# Designing a Minibinder Against a Response Regulator

The target is a two-component system response regulator of the OmpR family from *Salinihabitans flavidus*.

Target sequence: MAEEHRTRRILVLEDDPKVGALIVEGLREDGYEVVATENCNEAKREFASAAFDLLIIDVLVPDGNGMELALDIRRESDVGIIIITGHGDETDRIIGLELGADDYILKPFRVRELRARVRALLRRMTVAMPNQDEVIREELEFHGFLLDPRRRRVIDPAGQTVSLTTLEFDLLNVLVENRNMVMTRDEISRSMRGERSPIDHRSIDGLISRIRRKLFENGQGLEVIKTIHGRGYILSD

Starting binder, 75 residues: DGLTEEDQQRLRDLMARLRERIAELGPKSPVLAEVSRRILELIDYDGIPNMDPHQARYFADSMETLIEAFDELRQ

The two are predicted to dock like this:
């Protein structure tokens, strides 16, 4: 967190002006600066002209593919991205996961749900946010890796940072905190996002695959995170 | 242990079909092409016989979905 309590700035891409206005009103009530755009070209211009902490992208915009916008921005920036997508669009879910979207929301949604996810995501992205306690989260060691919850980093045995998306880090952290315990996909989902907005099982399987591949560069991906057939996943010592 | 021969062959077939779509239709959707390449890179081809069944299901379903998305571009 900035020491000066700076206002968080959010860029919204939503082509329906009524929906956009509801999103903007809700987020401004939470104290954010919000820039609303109705098409991809406008969103590109606004993103280029100012610094943003979070993008909210509705992929169902008529002048282009919101996912192409998200891809272009992700190439240049680690800005938080929440994808809003249509019900049952499995292609957009796959694309969002591969692009490293930090969260996604299915239409129809309540603005209250979006506000809660924005707050949770921005809170998680704040490095070294002081708690009221002096307790410092201790680094966790597993298989020669070092997981640093404060900085949200994973360091491999060679001392290199493993590049993880927000969701990848969150899932790995759940497994490391519960090492040697089989975690069902439902238990993982609850630990990552709570019960009201579960992560679907296919997305959990996809995140596991990505974490294993990134850790596998050390030859250990499948040995670090094991599948327990019919049960779930375990990170074993 | 690992995947059946049938499941292994299904994954290899889907990978080949997805590569064909990338080559043919990738210019029509850079996003589909990029995501499809990333999915293919996650799959260790030589490791398919020992692939976790959950991973195999995830990859097969993902590749089928992406192939269908490409085929819709042909219209």
């Amino acid at each position: 967190m900035a020491e000066e309590h700076r206002t968080r700035r959010i860029l919204v891409l939503e082509d329906d002006p009524k929906v956009g206005a509801l999103i903007v009103e809700g987020l401004r009530e939470d104290g954010y600066e919000v820039v609303a755009t109705e098409n991809c070209n406008e969103a590109k211009r606004e993103f280029a002209s100012a610094a943003f902490d979070l993008l909210i992208i509705d992929v169902l915009v008529p002048d282009g593919n919101g996912m192409e916008l998200a891809l272009d921005i992700r190439r240049e920036s680690d800005v938080g991205i929440i994808i809003i997508t249509g019900h049952g669009d499995e292609t957009d879910r796959i694309i969002g996961l591969e692009l490293g979207a930090d969260d996604y929301i299915l239409k129809p949604f309540r603005v209250r749900e979006l506000r809660a996810r924005v707050r949770a995501l921005l809170r998680r992205m704040t490095v070294a946010m002081p708690n009221q306690d002096e307790v410092i989260r201790e680094e966790l060691e597993f298989h020669g890796f070092l997981l640093d919850p404060r900085r949200r980093r994973v360091i491999d045995p060679a001392g290199q940072t493993v590049s993880l998306t927000t969701l990848e880090f969150d899932l790995l952290n759940v497994l490391v905190e519960n090492r040697n315990m089989v975690m069902t996909r439902d238990e993982i989902s609850r630990s990552m996002r709570g019960e009201r907005s579960p992560i679907d099982h296919r997305s959990i399987d996809g995140l596991i695959s990505r974490i294993r591949r990134k850790l596998f560069e050390n030859g250990q991906g499948l040995e670090v995170i094991k599948t327990i057939h019919g049960r779930g996943y375990i990170l074993s010592d | 242990d690992g995947l059946t021969e049938e499941d292994q062959q299904r994954l290899r077939d889907l990978m080949a079909r997805l590569r064909e779509r990338i080559a043919e239709l990738g210019p029509k959707s850079p996003v589909l092409a990029e995501v499809s390449r990333r999915i293919l890179e996650l799959i260790d081809y030589d490791g398919i016989p020992n692939m976790d069944p959950h991973q195999a299901r995830y990859f097969a379903d993902s590749m089928e979905t992406l192939i269908e998305a490409f085929d819709e571009l042909r219209q």

Every structure, contact and binding effect below is computed; they are plausible, but none has been measured.

## Round 1: V35I and Y58L

Q: A basic question to begin: what do V35I and Y58L, made together in the starting design, do to predicted affinity for the target?

A: They reduce it, so the starting design remains the reference. Val35, on the binder's helix 2, packs against the target's Ile95 and Glu98. Tyr58, on helix 3, sits against Asp205 and Gly206. The model gives no reliable placement for either replacement. One possible reason is that leucine lacks tyrosine's aromatic ring and polar group.

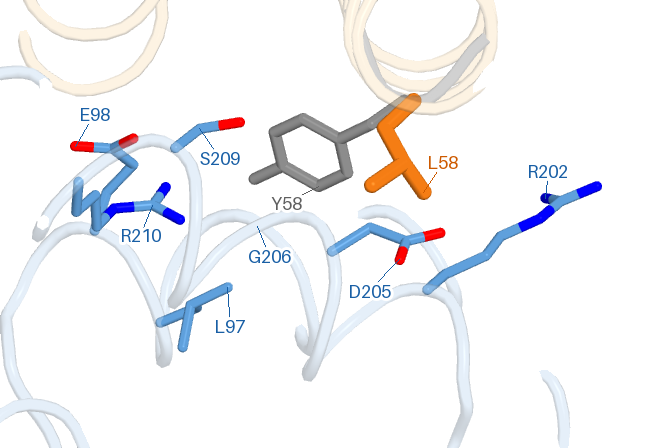
Y58L laid onto the reference's pose, with the old side chain in gray, the new one in orange and target residues, including Asp205 and Gly206, in blue. In every panel, a dashed line is a polar contact in that particular model; some don't hold up in repeat predictions, and the text doesn't count them.

## Round 2: L32K and S62F

Q: Say we engineer L32K and S62F into the binder. Is the predicted result a gain, a loss, or no real change in binding?

A: A loss, and the reference stands. Leu32 on helix 2 lightly touches the target's Thr91 and Ile95, while Ser62 on helix 3 just reaches Ile94. The variant's own contacts can't be modelled with confidence. Lysine's charge probably suits the neighborhood of Ile95 poorly, though phenylalanine's bulk could matter as well.

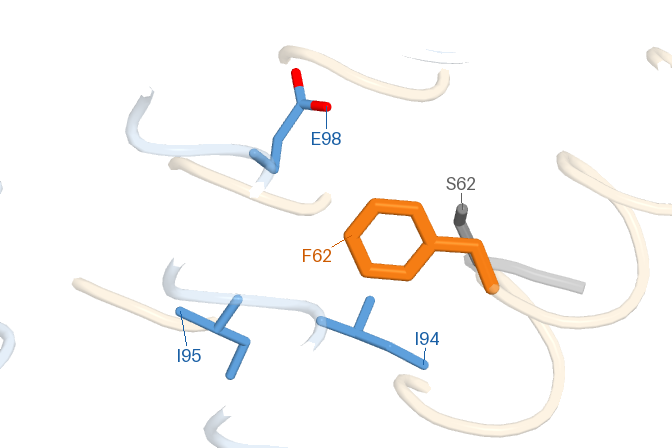
S62F beside the target's Ile94, Ile95 and Glu98.

## Round 3: E34R, E41M and F59W

Q: Would a variant carrying E34R, E41M and F59W be preferred over the reference for engaging the target, as far as the predictions go?

A: No, the reference is predicted to bind better and is kept. Glu34 packs against the target's Leu71, Glu41 lies at the edge of Arg213, and Phe59 grazes Ser209. None of the three new side chains has a dependable modelled position. Losing a negative charge near Arg213 may contribute, but three mutations arrived together and none can be singled out.

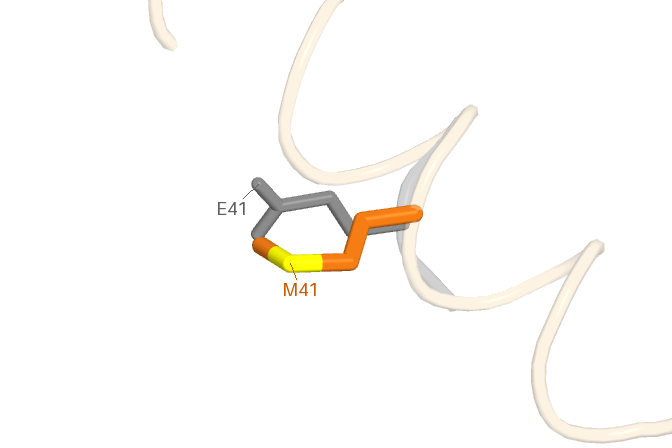
E41M laid onto the reference's pose, where no target residue is close enough to be drawn.

## Round 4: H54N and Q55T

Q: Is the predicted effect of H54N plus Q55T on affinity positive, negative, or null?

A: Null, and neither mutation is carried forward. Both positions are near the start of helix 3. His54 packs on the target's Thr227; Asn54 instead hydrogen-bonds with Arg185 and Tyr233. Gln55 packs on Arg212, and Thr55 hydrogen-bonds with that same arginine. Polar side chains replace polar side chains here, which may be why the prediction hardly moves.

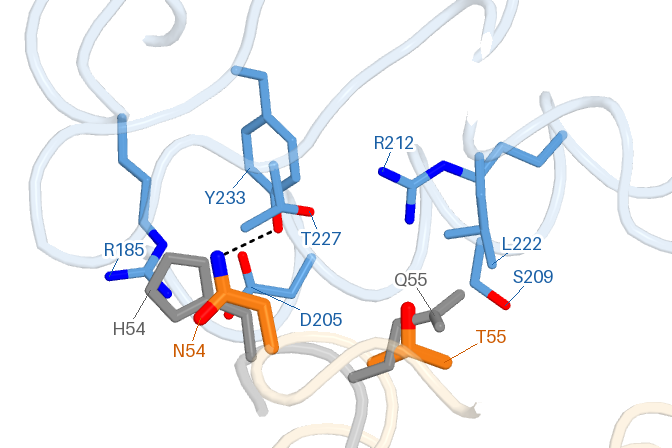
H54N and Q55T near the target's Arg185, Arg212, Thr227 and Tyr233.

## Round 5: V31R and Y58N

Q: Sort V31R with Y58N into one of three predicted bins: stronger binder, weaker binder, or no change.

A: Weaker binder, so the reference holds. Val31, on helix 2, nestles against the target's Met67, Glu68 and Ile95, and Tyr58 covers Asp205 and Gly206. The model can't settle where the new side chains go. Arginine is larger and charged, a likely mismatch for Met67 and Ile95, while asparagine gives up the aromatic ring at 58. The pair can't be separated.

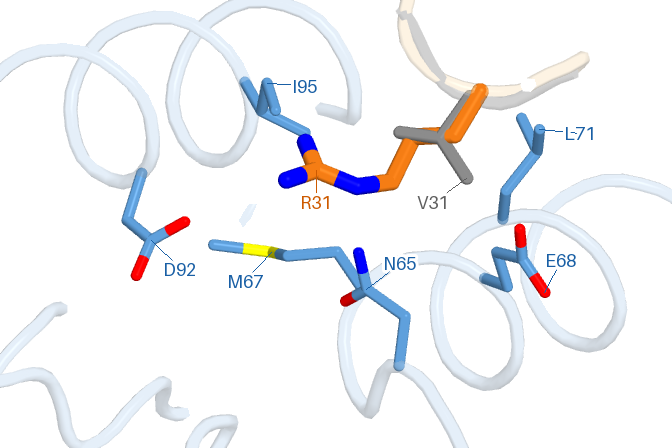
V31R laid onto the reference's pose, near the target's Met67, Glu68 and Ile95.

## Round 6: L32V and L66E

Q: What do L32V and L66E together do to predicted affinity?

A: They reduce it by a large margin, and the reference is unchanged. Leu32 lightly contacts the target's Thr91 and Ile95; Leu66, on helix 3, brushes Ile94. No trustworthy contacts emerge for the variant. Glutamate puts a negative charge beside a greasy isoleucine, a plausible source of trouble, although L32V could share the blame.

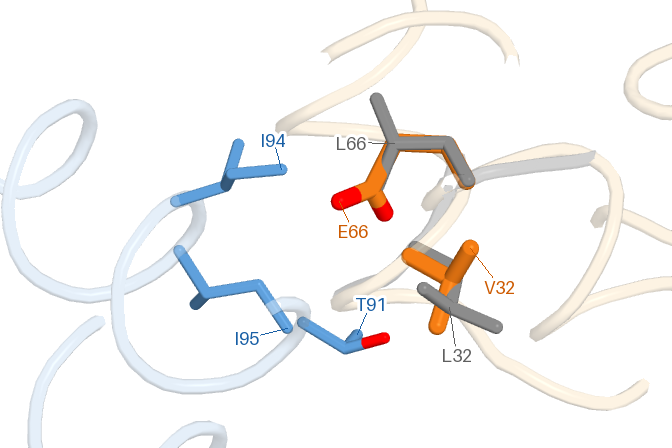
L66E and L32V laid onto the reference's pose, near the target's Thr91, Ile94 and Ile95.

## Round 7: L32Q and H54L

Q: Suppose the binder takes on L32Q and H54L. Predicted gain, loss, or no real change?

A: A large loss, so both are dropped. Leu32 makes its light contact with the target's Thr91 and Ile95, and His54 packs on Thr227. The modelled interface is too uncertain to show what replaces those contacts. Polar glutamine may be less at home than leucine near Ile95, but the result belongs to the pair.

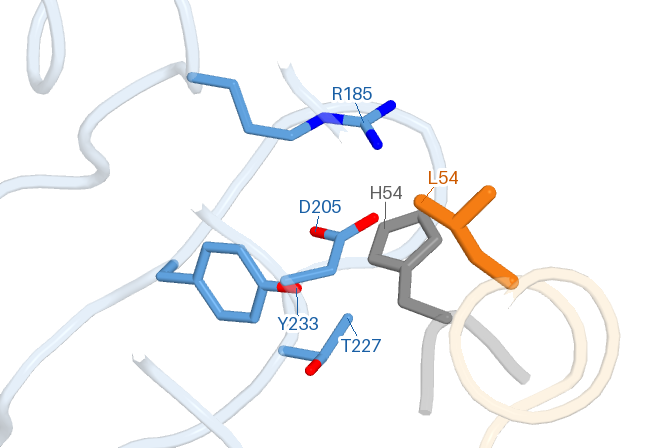
H54L laid onto the reference's pose, near the target's Arg185, Asp205, Thr227 and Tyr233.

## Round 8: I39V and L42I

Q: Would the I39V and L42I variant be predicted to engage the target better than the reference?

A: No; neither is predicted to bind better, and the reference is retained. On helix 2, residue 39 packs against the target's Glu98 as either isoleucine or valine. Leu42 packs on Arg210 and Arg213, while Ile42 touches Ser209 and Arg210. Elsewhere, Asp61 loses its salt bridge with Arg202 and His54 gains a hydrogen bond with Arg185. Both swaps keep a greasy side chain of similar size, which probably explains the small effect.

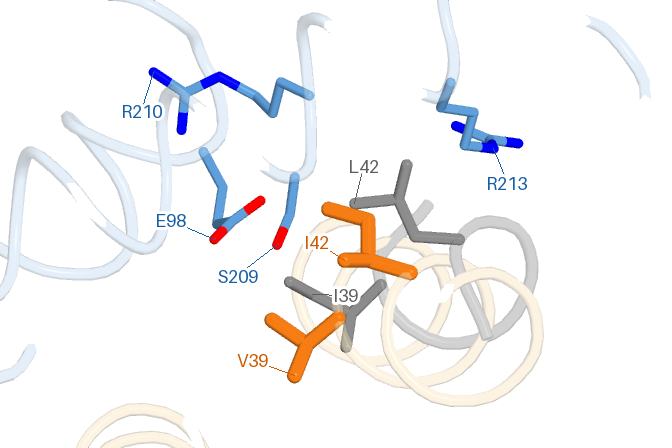
L42I and I39V near the target's Glu98, Ser209, Arg210 and Arg213.

## Round 9: E34P, V35I and D52F

Q: Is the predicted effect of E34P, V35I and D52F on affinity positive, negative, or null?

A: Negative, and the reference stays. Glu34 packs on the target's Leu71, and Val35 on Ile95 and Glu98. Asp52, in the loop before helix 3, forms a salt bridge with Arg212 and a hydrogen bond with Thr227. The variant's contacts can't be assigned with confidence. Phenylalanine cannot replace aspartate's negative charge, one likely cost, but the three mutations aren't separable.

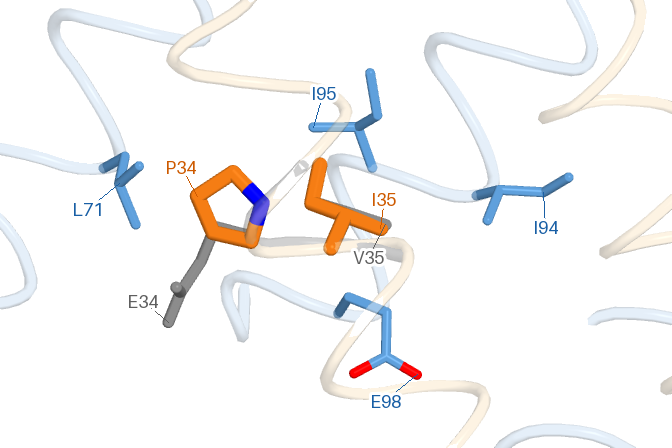
V35I and E34P laid onto the reference's pose, near the target's Leu71, Ile95 and Glu98.

## Round 10: V35I, Y58H and S62T

Q: Which predicted bin suits V35I, Y58H and S62T: stronger binder, weaker binder, or no change?

A: Stronger binder, and all three mutations join the reference. Ile35 keeps the contacts with the target's Ile95 and Glu98, and His58 keeps those with Asp205 and Gly206. Thr62 now packs on Ile94, which Ser62 only grazed; threonine's slightly larger side chain may help. Glu41 also gains a salt bridge with Arg213, while Asp52 loses its contacts with Arg212 and its hydrogen bond with Thr227. The credit belongs to the trio.

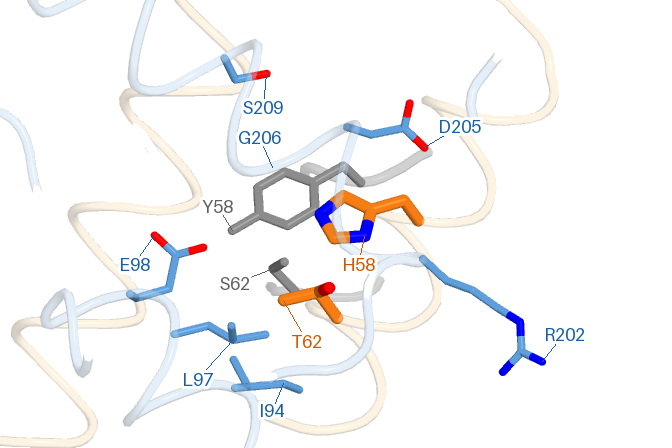
Y58H and S62T near the target's Ile94, Asp205 and Gly206.

## Round 11: Q55A and E68Q

Q: What do Q55A and E68Q do to the new reference's predicted affinity?

A: They reduce it sharply, so neither is kept. In this reference Gln55 packs on the target's Asp205, Thr227 and Tyr233 and hydrogen-bonds with the last two. Alanine's side chain can't form those hydrogen bonds. The binder's own Glu68, on helix 3, has no steady target contact. With no reliable pose for the variant, the contacts don't settle which change matters.

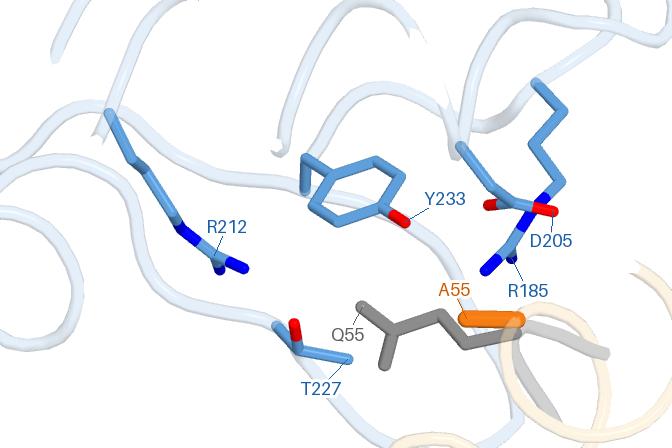
Q55A laid onto the reference's pose, near the target's Asp205, Thr227 and Tyr233.

## Round 12: R37K and Q55A

Q: Say R37K and Q55A go in together. Predicted gain, loss, or no real change?

A: Again a large loss, and the reference remains. Arg37, on helix 2, has no lasting contact with the target, and lysine preserves its positive charge. Gln55 has the hydrogen bonds with the target's Thr227 and Tyr233 that alanine can't make. That draws attention to position 55, but without a dependable pose or a single-mutation test the cause stays open.

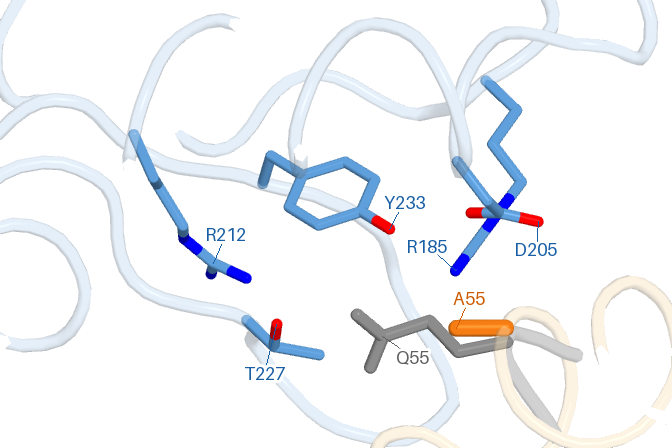
Q55A laid onto the reference's pose, with the target's Arg185, Asp205, Arg212, Thr227 and Tyr233.

## Round 13: Q55A and F59W

Q: Do the predictions prefer the Q55A and F59W variant over the reference?

A: No, the reference is predicted to bind far better. Gln55 again stands to lose its polar contacts with the target's Thr227 and Tyr233, while Phe59 on helix 3 only grazes Ser209. Neither replacement settles into contacts the model can vouch for, so the contacts don't explain the size of the drop.

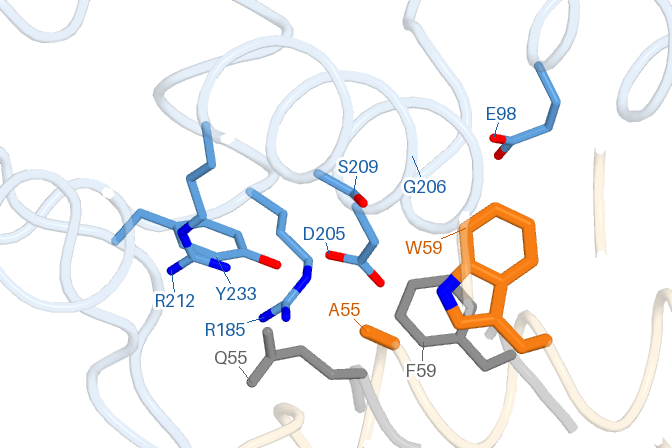
Q55A and F59W near the target's Asp205, Gly206, Ser209 and Tyr233.

## Round 14: L32V and Q55G

Q: Is the predicted effect of L32V with Q55G positive, negative, or null?

A: Strongly negative, and the reference is kept. Leu32 lightly touches the target's Thr91 and Ile95, and valine is a smaller greasy substitute. Glycine removes Gln55's side chain altogether, along with its means of reaching Asp205, Thr227 and Tyr233. The variant's pose is too uncertain to apportion the loss between them.

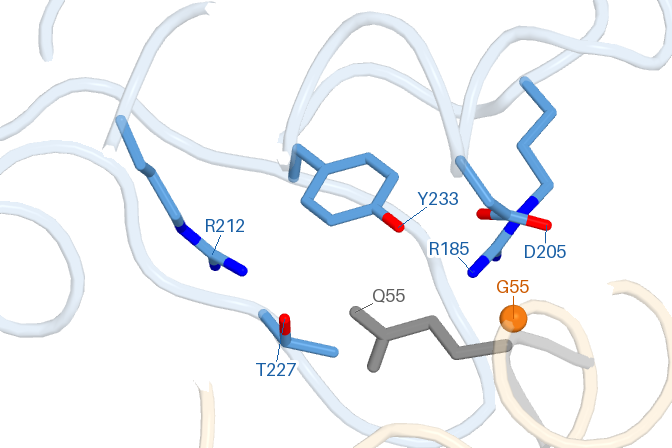
Q55G laid onto the reference's pose, near the target's Asp205, Thr227 and Tyr233.

## Round 15: P53L and F59W

Q: Stronger binder, weaker binder, or no change: where do the predictions put P53L with F59W?

A: Stronger binder, and both mutations enter the reference. Trp59 packs on the target's Gly206, where Phe59 only skimmed Ser209; its larger aromatic surface may be what helps. Residue 53, at the start of helix 3, has no steady target contact as proline or leucine, so any contribution from it isn't visible. Arg38 loses a hydrogen bond to the backbone of Glu98 along the way.

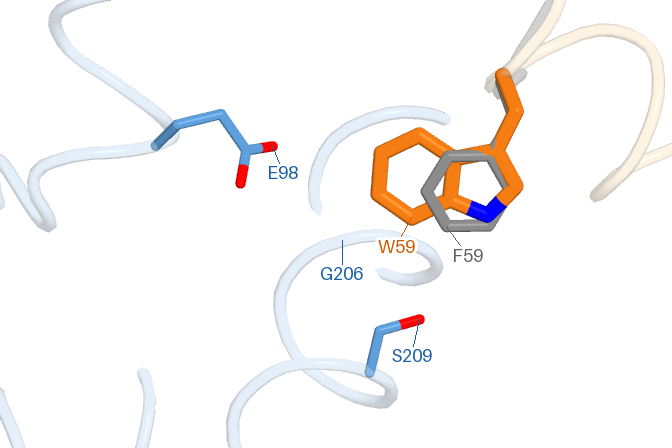
F59W near the target's Glu98, Gly206 and Ser209.

## Round 16: I35V and W59Y

Q: What happens to predicted affinity when I35V and W59Y are introduced?

A: It falls, so Ile35 and Trp59 stay. Residue 35 packs on the target's Ile95, Glu98 and Leu99 as either isoleucine or valine. Tyr59 exchanges packing on Gly206 for a hydrogen bond with Ser209, and Tyr45 loses its packing on Phe216. Tyrosine's smaller aromatic surface may be a poorer fit than tryptophan's, though the mutations were not tested apart.

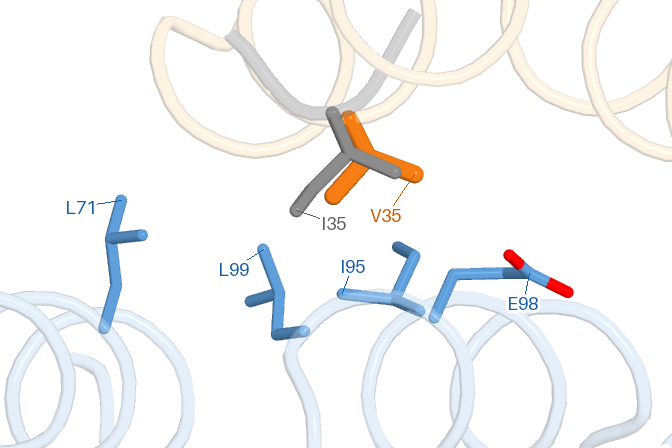
I35V near the target's Leu71, Ile95, Glu98 and Leu99.

## Round 17: Q55A and A56G

Q: Put Q55A and A56G into the current reference. Predicted gain, loss, or no real change?

A: A gain, and both are carried forward. Ala55 keeps packing on the target's Asp205 but gives up the contacts with Thr227 and Tyr233. Residue 56 has no steady target contact before or after. The contacts don't explain the improvement. Q55A accompanied large predicted losses in rounds 11 to 13, but Leu53 and Gly56 were absent from all of those designs, so its effect may depend on its surroundings.

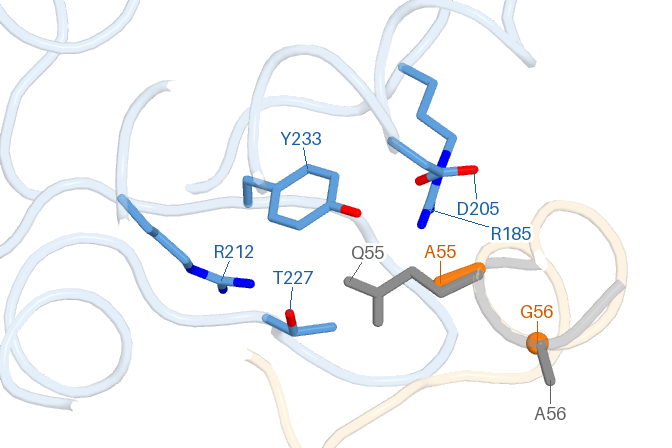
Q55A and A56G near the target's Asp205, Arg212, Thr227 and Tyr233.

## Round 18: L32H, L42A and Y45Q

Q: Would the L32H, L42A and Y45Q variant be predicted to outperform the reference?

A: No, the reference is predicted to bind far better. His32 barely meets the target's Thr91. Ala42 only skims Ser209 and Arg213, where Leu42 packs on both and on Arg210. Tyr45's side chain hydrogen-bonds to the backbone of Arg212, Phe216 and Gly221 and packs widely around them; Gln45 keeps only packing on Arg213. Lost size and aromaticity probably contribute, but the three mutations share the result.

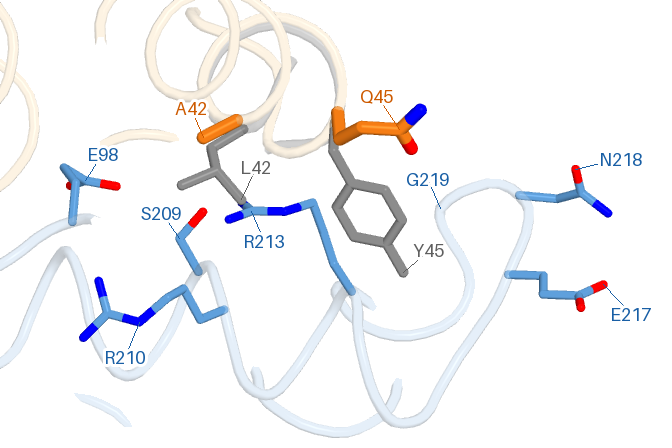
Y45Q and L42A near the target's Ser209, Arg210, Arg213 and Gly219.

## The best design

The round 17 design is the overall best, predicted to bind far better than the starting design. It carries V35I, P53L, Q55A, A56G, Y58H, F59W and S62T.

Best binder: DGLTEEDQQRLRDLMARLRERIAELGPKSPVLAEISRRILELIDYDGIPNMDLHAGRHWADTMETLIEAFDELRQ

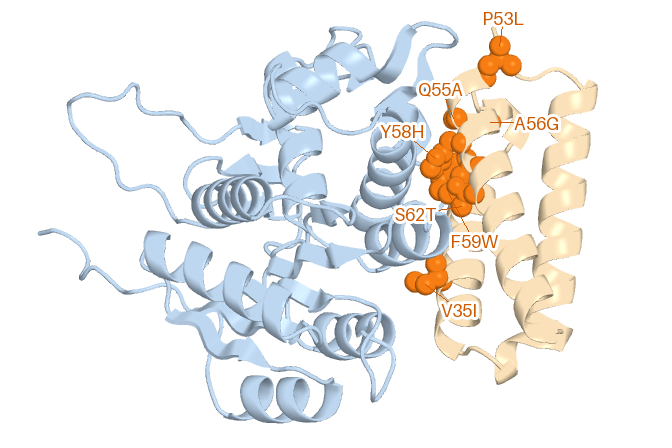
The whole complex, with the target in pale blue, the binder in pale orange and the side chains changed from the start as orange spheres.

## What this target wants from a binder

The predictions favor a greasy face on helix 2. Positions 31, 35, 39 and 42 meet the target around Ile95, Glu98 and Arg210. Valine and isoleucine make similar contacts at 35 and 39, and leucine or isoleucine serves at 42. Arginine at 31 and alanine at 42 appear only in weaker combinations. Leucine is the safest choice at 32: lysine, glutamine, histidine and valine all sit in losing designs, though never alone.

Tyr45 deserves protection for its ring and its hydrogen bonds to the target's backbone. Nearby acids suit the target's arginines: in the best model, Asp46 pairs with Arg212 and Asp52 with Arg185.

On helix 3, the predictions favor histidine at 58, tryptophan at 59, threonine at 62 and leucine at 66. These meet Asp205, Gly206 and Ile94. Leucine or asparagine at 58, phenylalanine at 62 and glutamate at 66 are best avoided, with the caveat that each was tested alongside other mutations.

Position 55 depends on context. Alanine belongs to the best design, yet it accompanied large losses in earlier backgrounds, so it is best considered together with Leu53, Gly56 and Trp59.